The target is the small ribosomal subunit protein uS9 from Exiguobacterium sp.

Target sequence: MADVRYYGTGRRKHSVARVHLVAGDGKVVVNGRDISEYFGHETLIMMAKSPLVLTETEGKYDVIVNVNGGGYTGQAGAIRHGVSRALLQADPEFRPSLKEKGFLTRDARMKERKKYGLKAARRAPQFSKR

Starting antibody Fv, numbered sequentially along each chain: VH: EVQLVQSGAEVKKPGESLKISCKGSGYLFTTYRIGWVRQMPGKGLEWMGMIHPGPGFIYYSEKFKVQVTISADKSISTAYLQWSSLKASDTAMYYCARSPPGKSEKFDYWGQGTLVTVSS VL: DIVMTQTPLSLSVTPGQPASISCRSSQSLLRSDGRTYLHWYLQKPGQSPQLLIYEVSNRASGVPDRFSGSGSGTDFTLKISRVEAEDVGVYYCMQRVLGTATFGQGTKVEIK

Computed backbone of the complex, before any changes:
Amino acid sequence: MADVRYYGTGRRKHSVARVHLVAGDGKVVVNGRDISEYFGHETLIMMAKSPLVLTETEGKYDVIVNVNGGGYTGQAGAIRHGVSRALLQADPEFRPSLKEKGFLTRDARMKERKKYGLKAARRAPQFSKR
Amino acid sequence: EVQLVQSGAEVKKPGESLKISCKGSGYLFTTYRIGWVRQMPGKGLEWMGMIHPGPGFIYYSEKFKVQVTISADKSISTAYLQWSSLKASDTAMYYCARSPPGKSEKFDYWGQGTLVTVSS
Amino acid sequence: DIVMTQTPLSLSVTPGQPASISCRSSQSLLRSDGRTYLHWYLQKPGQSPQLLIYEVSNRASGVPDRFSGSGSGTDFTLKISRVEAEDVGVYYCMQRVLGTATFGQGTKVEIK
Repeated sequence: MADVRYYGTGRRKHSVARVHLVAGDGKVVVNGRDISEYFGHETLIMMAKSPLVLTETEGKYDVIVNVNGGGYTGQAGAIRHGVSRALLQADPEFRPSLKEKGFLTRDARMKERKKYGLKAARRAPQFSKR
Repeated sequence: EVQLVQSGAEVKKPGESLKISCKGSGYLFTTYRIGWVRQMPGKGLEWMGMIHPGPGFIYYSEKFKVQVTISADKSISTAYLQWSSLKASDTAMYYCARSPPGKSEKFDYWGQGTLVTVSS
Repeated sequence: DIVMTQTPLSLSVTPGQPASISCRSSQSLLRSDGRTYLHWYLQKPGQSPQLLIYEVSNRASGVPDRFSGSGSGTDFTLKISRVEAEDVGVYYCMQRVLGTATFGQGTKVEIK
């Protein structure tokens, strides 16, 4: 039986996510744990899964993620990026929607700054890491 | 029981604004997409766009992209369709319809429709 | 955009006789997950549309087995094996690919 897999690597700050998509019914496993157990926060869960929701594929693939580095927010962003790249491998027709949302770039702040002007984007980070 | 209840019929003049609503009940509102469909008098169905209330993703038909605004208020399980300036050509029946997450991309439940009449 | 073309646009049927409606898409509705996103809706007079068939051939809940769907790729057919008075209305095929949807023009089914 053929095992169809799609792969994408995602990055956000110090976080790196390696993402596999396999045909399935929507299980999302992060570092061996269900995504809701791993993050525990709906905002981060949605951030990580948002490319699947955007492309209407969230019930069509099981998602297996190995992620390391950074904090949970950086990891959720890295997963979003990796899932988006894996989805492009599955179907190139996803590119316009993924690109419009900035999910194919590792730094979504650059797209947000262009859209809303420099002033709004510069005020967002108050907790810059040191 | 799943229900989509739309706001009542509207009679408006050209140039007026309008916001019609679609309230979902009997299911978890934030997990299903809500689409809007126009039916002009005596004509077929036209898909206008869709919103996923959870993440707030909005999808527009290219034809309707600049004509209407689609939105939702999760706190009251309600999706909206609005015009900033109505035209007589906006006279139509407007349906909302629910789309289940994942596998089928079908519209499984429909609202009763909102008739919008725009005339001088 | 994917164009959906239905034929015929109007169909007058003697009660108890079969009816057949064709729907053709301008491009394949088969997606990379192996599924085909072609659905059929019925709008009875004075009512909202209702889901009849999803993913080509699956009947929605409560739909009688006299309704069947078939087809693949770009060509699809809805059949009613024995038309009854309650089947009167306008039938629409719909594609739903990549976050958009397109309806066919509709086929009005009437009883002779």

All structures and binding changes here are a model's predictions, not measurements.

## Variant 1: H:Arg33

The H:arginine 33 to lysine variant shows reduced predicted binding relative to the starting design, our incumbent. (H: and L: mark the antibody's heavy and light chains; unprefixed residues are the target's.) In CDR-H1, the arginine forms salt bridges with Glu56 and Glu58, lies against Glu56 and hydrogen-bonds to the Val53 backbone. The variant has no reliable pose, but lysine's single amino group probably cannot serve all the partners that the broad guanidinium reaches.

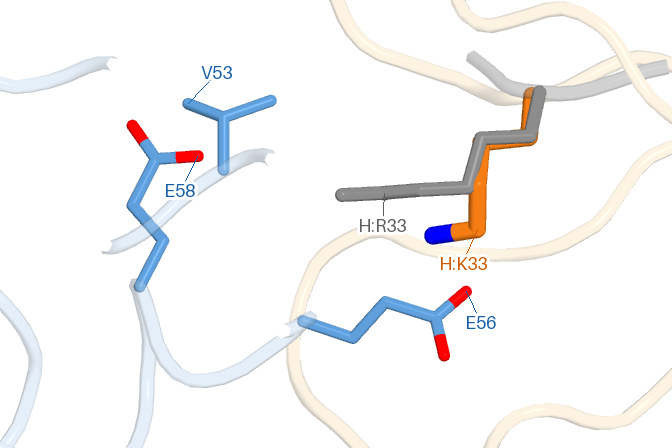
H:arginine 33 to lysine, with the old side chain gray, the new one orange, and target residues Val53, Glu56 and Glu58 blue. Each close-up shows one of several predicted models, with close polar atoms joined by dashes; only those that persist from model to model count as bonds in the text.

## Variant 2: H:Tyr59

Mutating H:tyrosine 59 to valine, within CDR-H2, is predicted to disfavor binding. The tyrosine hydrogen-bonds to the backbone of helical residues Val53 and Leu54. Valine's placement is uncertain, though it has neither the reach nor a polar group to replace those bonds.

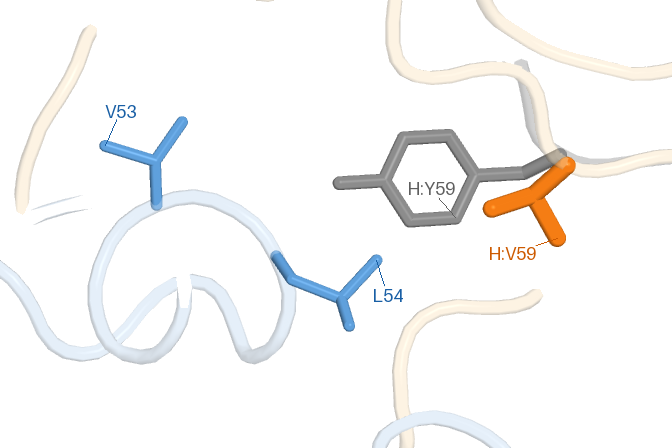
H:tyrosine 59 to valine, overlaid on the incumbent's pose, with Val53 and Leu54.

## Variant 3: H:Lys103

The computed outcome of H:lysine 103 to glutamine is a loss of binding. This CDR-H3 lysine only grazes Asp25, Gly59 and Lys60, and the variant cannot be placed with confidence, so the contacts explain little. Losing a positive charge near Asp25 may contribute.

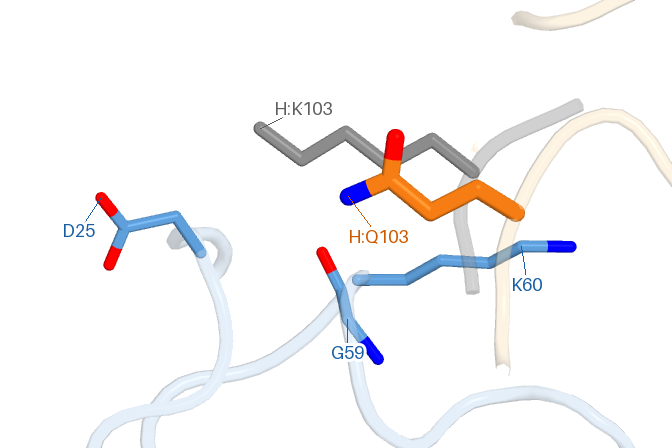
H:lysine 103 to glutamine, overlaid on the incumbent's pose, with Asp25, Gly59 and Lys60.

## Variant 4: H:Lys103

Predicted affinity for the H:lysine 103 to proline variant goes down. Again there is no trustworthy pose to inspect. Proline could constrain the loop, but since glutamine also does worse, the loss of lysine's long, charged side chain is the simpler inference.

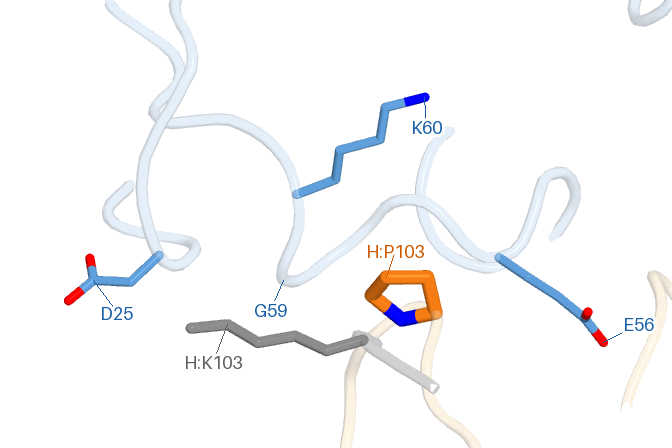
H:lysine 103 to proline, with Asp25, Glu56, Gly59 and Lys60.

## Variant 5: L:Arg96

When L:arginine 96 to glutamine is introduced into the incumbent, modelled binding declines. The arginine reaches from CDR-L3 to form a salt bridge with Glu56, the same carboxylate that H:Arg33 engages. The new contacts are uncertain, but a shorter, neutral amide cannot supply that charge pairing.

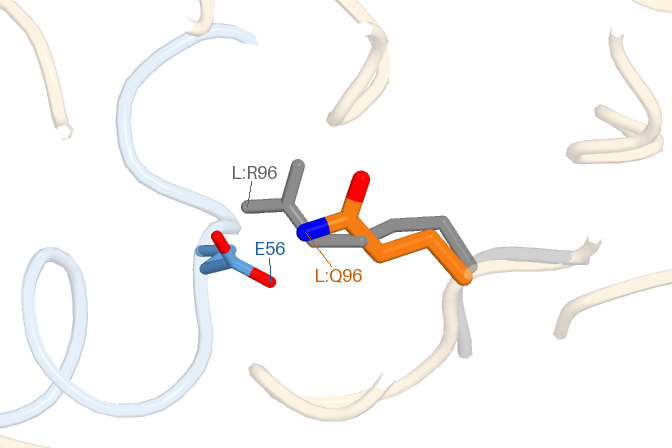
L:arginine 96 to glutamine, overlaid on the incumbent's pose, with Glu56.

## Variant 6: H:Phe57

The model estimates that H:phenylalanine 57 to valine diminishes binding. This CDR-H2 ring nestles among Ser50, Val53, Leu54, Lys101 and Phe103, a largely nonpolar patch. No convincing complex emerges with valine, which is hydrophobic but probably too small to cover that surface.

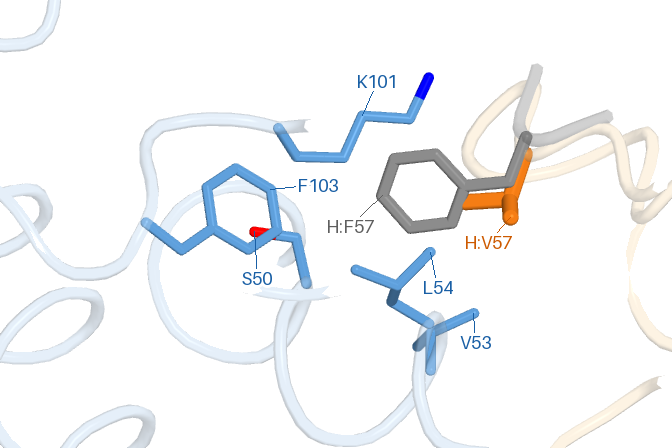
H:phenylalanine 57 to valine, overlaid on the incumbent's pose, with Ser50, Val53, Leu54, Lys101 and Phe103.

## Variant 7: L:Gly99

The L:glycine 99 to lysine variant shows weaker predicted binding. The glycine, in CDR-L3, hydrogen-bonds to Glu56 through its backbone. A positive charge near that glutamate looks attractive, but the added side chain may crowd the site or alter the loop's conformation. The pose is too uncertain to tell.

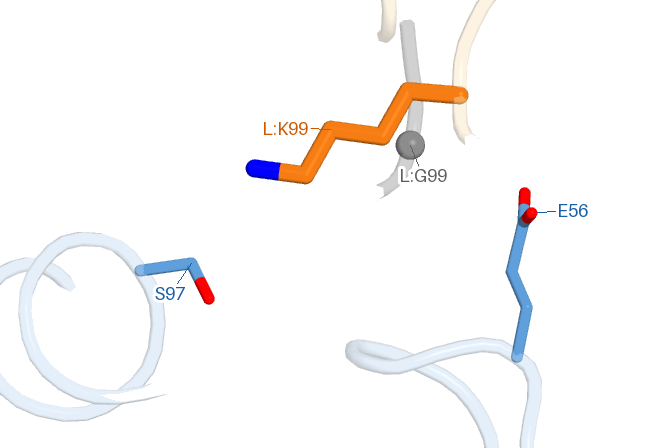
L:glycine 99 to lysine, with Glu56 and Ser97.

## Variant 8: H:Arg33

Changing H:arginine 33 to histidine within CDR-H1 disfavors binding in the model, and leaves the pose unresolved. Histidine is shorter and mostly neutral, so it is unlikely to bridge Glu56 and Glu58 while reaching the Val53 backbone. Taken with the lysine result, this suggests that arginine's shape matters along with its charge.

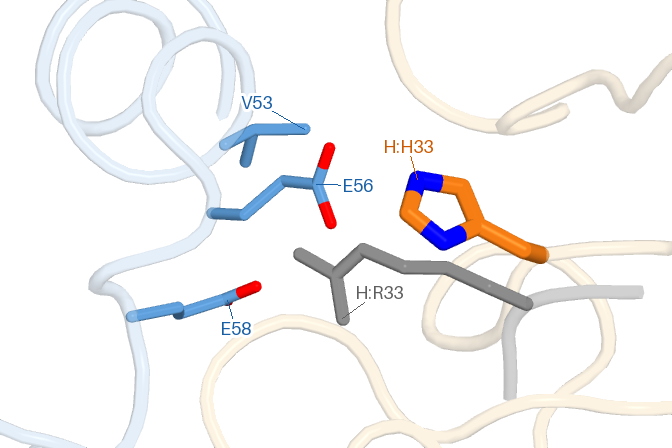
H:arginine 33 to histidine, with Val53, Glu56 and Glu58.

## Variant 9: L:Arg31

The predicted outcome of L:arginine 31 to histidine is a loss of binding. This CDR-L1 arginine sits near Lys60, so removing its charge might have been expected to relieve repulsion. The old contacts do not explain the loss, and the variant offers no dependable new ones.

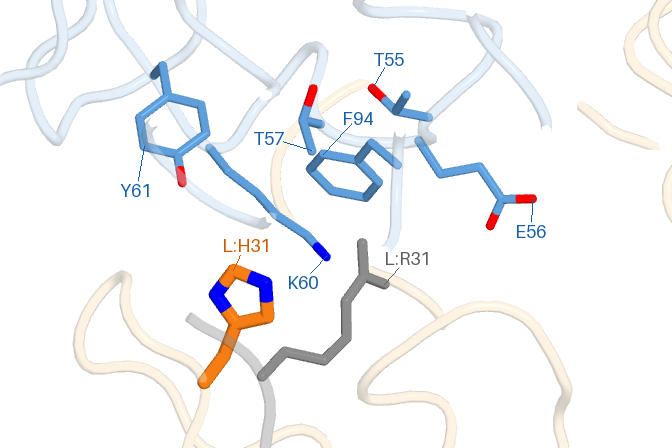
L:arginine 31 to histidine, with target residues including Glu56, Lys60 and Phe94.

## Variant 10: H:Tyr59

Predicted affinity falls for the H:tyrosine 59 to phenylalanine variant. The mutation keeps the ring and removes only the hydroxyl that bonds to the Val53 and Leu54 backbone. Although the new pose is unreliable, the losses with both phenylalanine and valine point to that hydroxyl as the important feature.

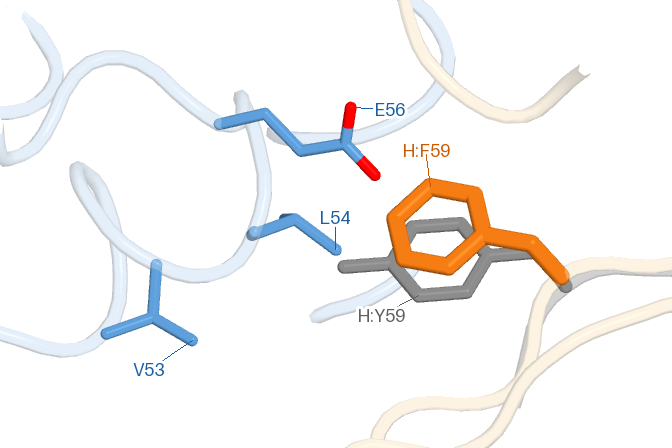
H:tyrosine 59 to phenylalanine, with Val53, Leu54 and Glu56.

## Variant 11: L:Arg96

When L:arginine 96 to tyrosine enters the incumbent, computed binding declines, and the complex is poorly defined. Like glutamine, tyrosine can donate a hydrogen bond but cannot form a salt bridge with Glu56, so the missing charge is the likely common cause. The starting design remains the incumbent.

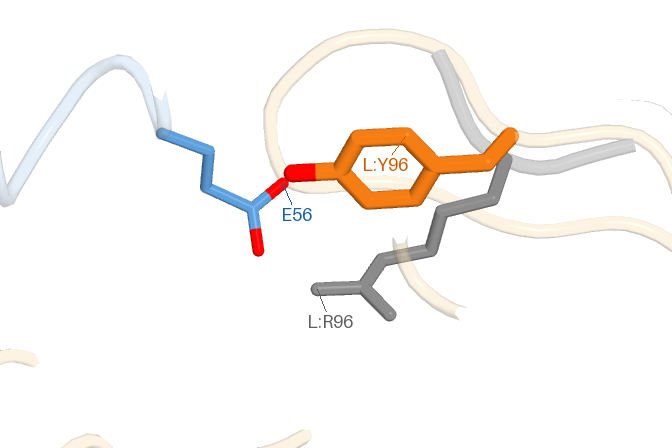
L:arginine 96 to tyrosine, overlaid on the incumbent's pose, with Glu56.

## Variant 12: H:Glu105

The model estimates that H:glutamate 105 to leucine boosts binding. This CDR-H3 glutamate forms a salt bridge with Lys60, but also presses against Glu56, bringing like charges together. Leucine keeps the packing against Glu56 and drops both charge interactions. Relief of the repulsion apparently outweighs the lost bridge, and this variant becomes the incumbent.

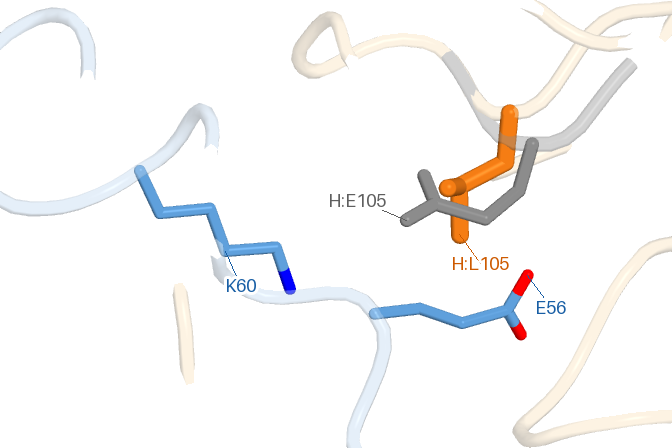
H:glutamate 105 to leucine, with Glu56 and Lys60.

## Variant 13: L:Leu98

The L:leucine 98 to tyrosine variant shows improved predicted binding. In CDR-L3, the leucine rests against Thr55 and Phe94. Tyrosine gives up Thr55, lies against Asp91, Glu93 and Phe94, and hydrogen-bonds to Asp91. A ring with a polar tip seems well suited to this mixed aromatic and acidic surface.

Changes elsewhere may contribute: the H:Lys103 backbone gains a hydrogen bond to Lys60, and L:Arg31 bonds to the Glu56 backbone and contacts Phe94, while L:Gly99 loses its bond to Glu56. The incumbent now carries both H:Leu105 and L:Tyr98.

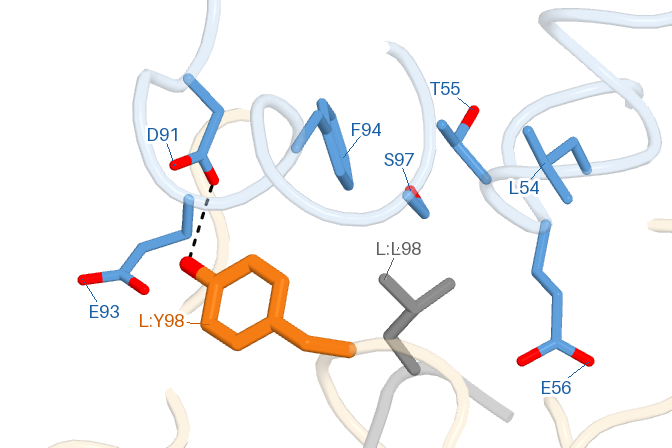
L:leucine 98 to tyrosine, with target residues including Thr55, Asp91, Glu93 and Phe94.

## Variant 14: H:Phe57

Mutating H:phenylalanine 57 to leucine within CDR-H2 is predicted to disfavor binding strongly. Leucine still touches Val53 and Leu54 but loses Ser50, Lys101 and Phe103, and a new hydrogen bond from the H:Ile58 backbone to Lys101 does not compensate. As with valine, a smaller aliphatic group seems unable to replace the ring's broad face. The phenylalanine stays.

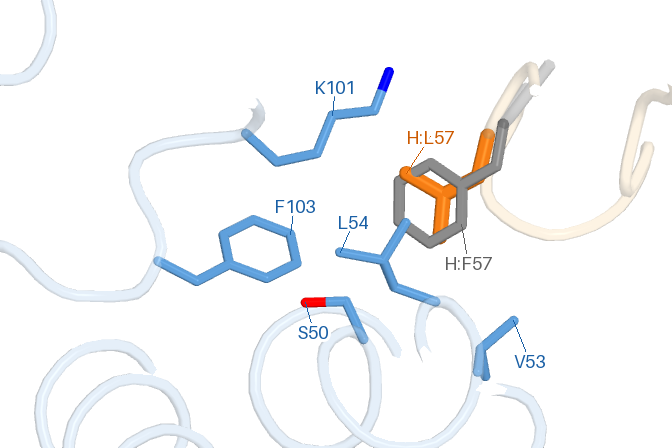
H:phenylalanine 57 to leucine, with Ser50, Val53, Leu54, Lys101 and Phe103.

## Variant 15: L:Asp33

The modelled outcome of L:aspartate 33 to glycine is no real change in binding. In the incumbent this CDR-L1 aspartate leans against Lys60, which glycine only brushes. The pose shifts, restoring the bond from L:Gly99 to Glu56. It also costs the H:Arg33 salt bridge to Glu58 and the hydrogen bonds from H:Lys103 to Lys60 and from L:Arg31 to Glu56. The contacts do not make clear why this balances out, but the aspartate appears dispensable here. The incumbent is kept.

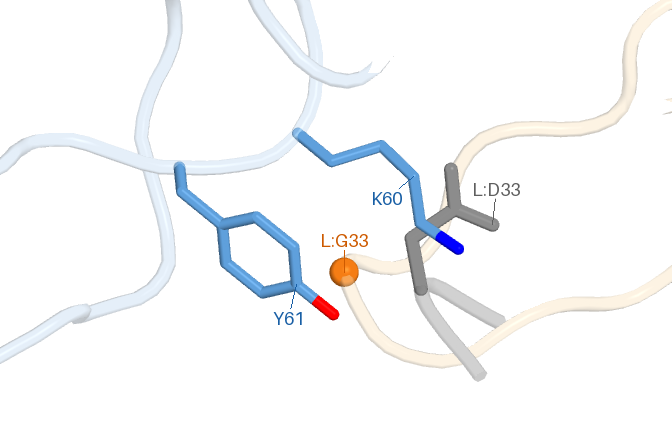
L:aspartate 33 to glycine, with Lys60 and Tyr61.

## Variant 16: L:Tyr37

Predicted affinity for the L:tyrosine 37 to arginine variant drops sharply. The CDR-L1 tyrosine hydrogen-bonds to Lys60, whereas arginine finds no stable partner, perhaps because Lys60 repels it. As the pose shifts, H:Lys103 gains packing against Gly59, and L:Tyr98 contacts Thr55 and bonds to Ser97. The interactions lost elsewhere are those also lost in the neutral variant 15, which suggests that the damage comes mainly from the mutated site itself. The incumbent stands.

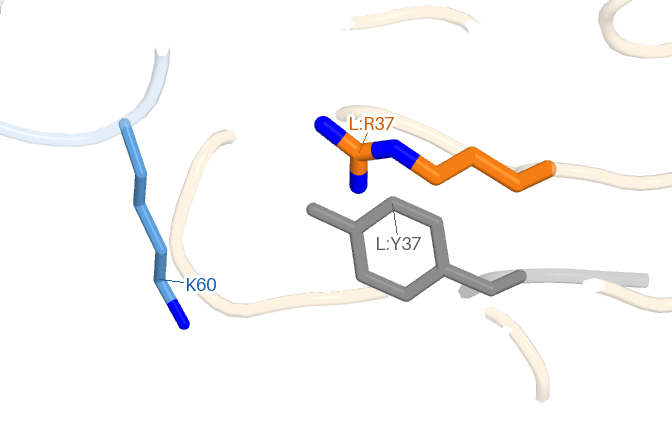
L:tyrosine 37 to arginine, with Lys60.

## Variant 17: H:Pro55

When H:proline 55 to tyrosine is introduced into the incumbent, predicted binding improves greatly. The CDR-H2 proline contacts only Met46 in the incumbent, while tyrosine lies along Met46, Ser50 and Val53, on successive turns of a helix. This probably helps by extending the surface already buried by H:Phe57. Across the interface, L:Ser32 also gains a hydrogen bond to the Ala90 backbone. The mutation is kept.

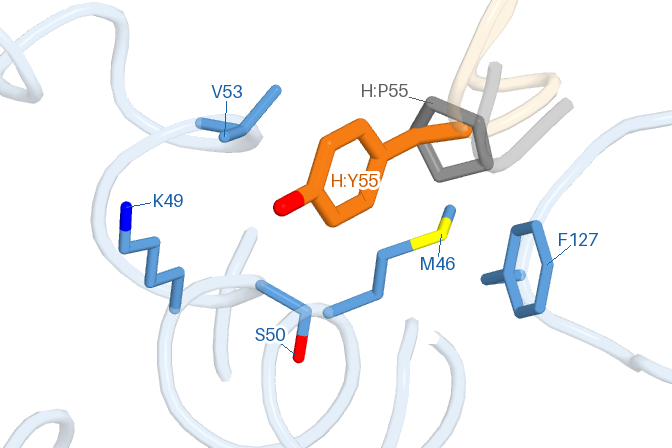
H:proline 55 to tyrosine, with target residues including Met46, Ser50 and Val53.

## The resulting design and the target's preferences

The best design combines H:glutamate 105 to leucine, L:leucine 98 to tyrosine and H:proline 55 to tyrosine. Its predicted binding is far better than the starting design's, and its interface is modelled with confidence.

Final sequence: VH: EVQLVQSGAEVKKPGESLKISCKGSGYLFTTYRIGWVRQMPGKGLEWMGMIHPGYGFIYYSEKFKVQVTISADKSISTAYLQWSSLKASDTAMYYCARSPPGKSLKFDYWGQGTLVTVSS VL: DIVMTQTPLSLSVTPGQPASISCRSSQSLLRSDGRTYLHWYLQKPGQSPQLLIYEVSNRASGVPDRFSGSGSGTDFTLKISRVEAEDVGVYYCMQRVYGTATFGQGTKVEIK

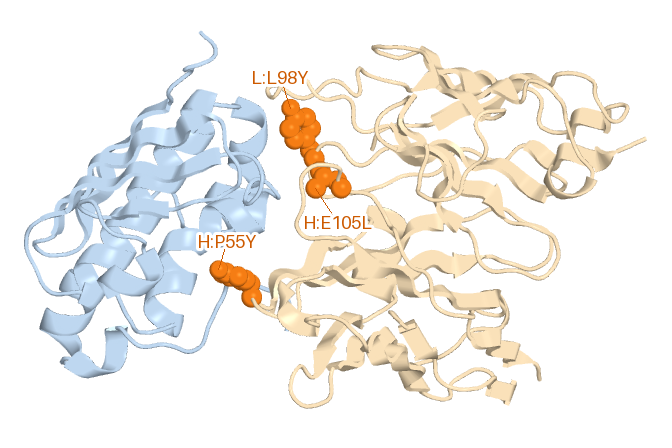
The whole final complex, with the target pale blue, the antibody pale orange, and the side chains that differ from the start as orange spheres.

Along the target helix from Met46 to Leu54, the predictions favor aromatic side chains: H:Tyr55 and H:Phe57 for broad packing, and H:Tyr59 for a hydroxyl that reaches the backbone. Another ring with a hydroxyl, L:Tyr98, suits the patch around Asp91 and Phe94.

At the acidic loop, they favor H:Arg33 spanning Glu56 and Glu58, L:Arg96 paired with Glu56, and the neutral H:Leu105 packed alongside. Lys60 appears to need the hydrogen bond from L:Tyr37 more than the side chain of L:Asp33. H:Lys103, L:Arg31 and L:Gly99 are also preferred over the replacements tried, though only the starting background is tested and the reasons are less clear.

The changes to avoid, by these predictions, are shrinking the ring of H:Phe57, removing the hydroxyl of H:Tyr59, replacing either arginine that forms a salt bridge with Glu56, pressing an acid against that glutamate, and putting arginine in place of L:Tyr37 beside Lys60.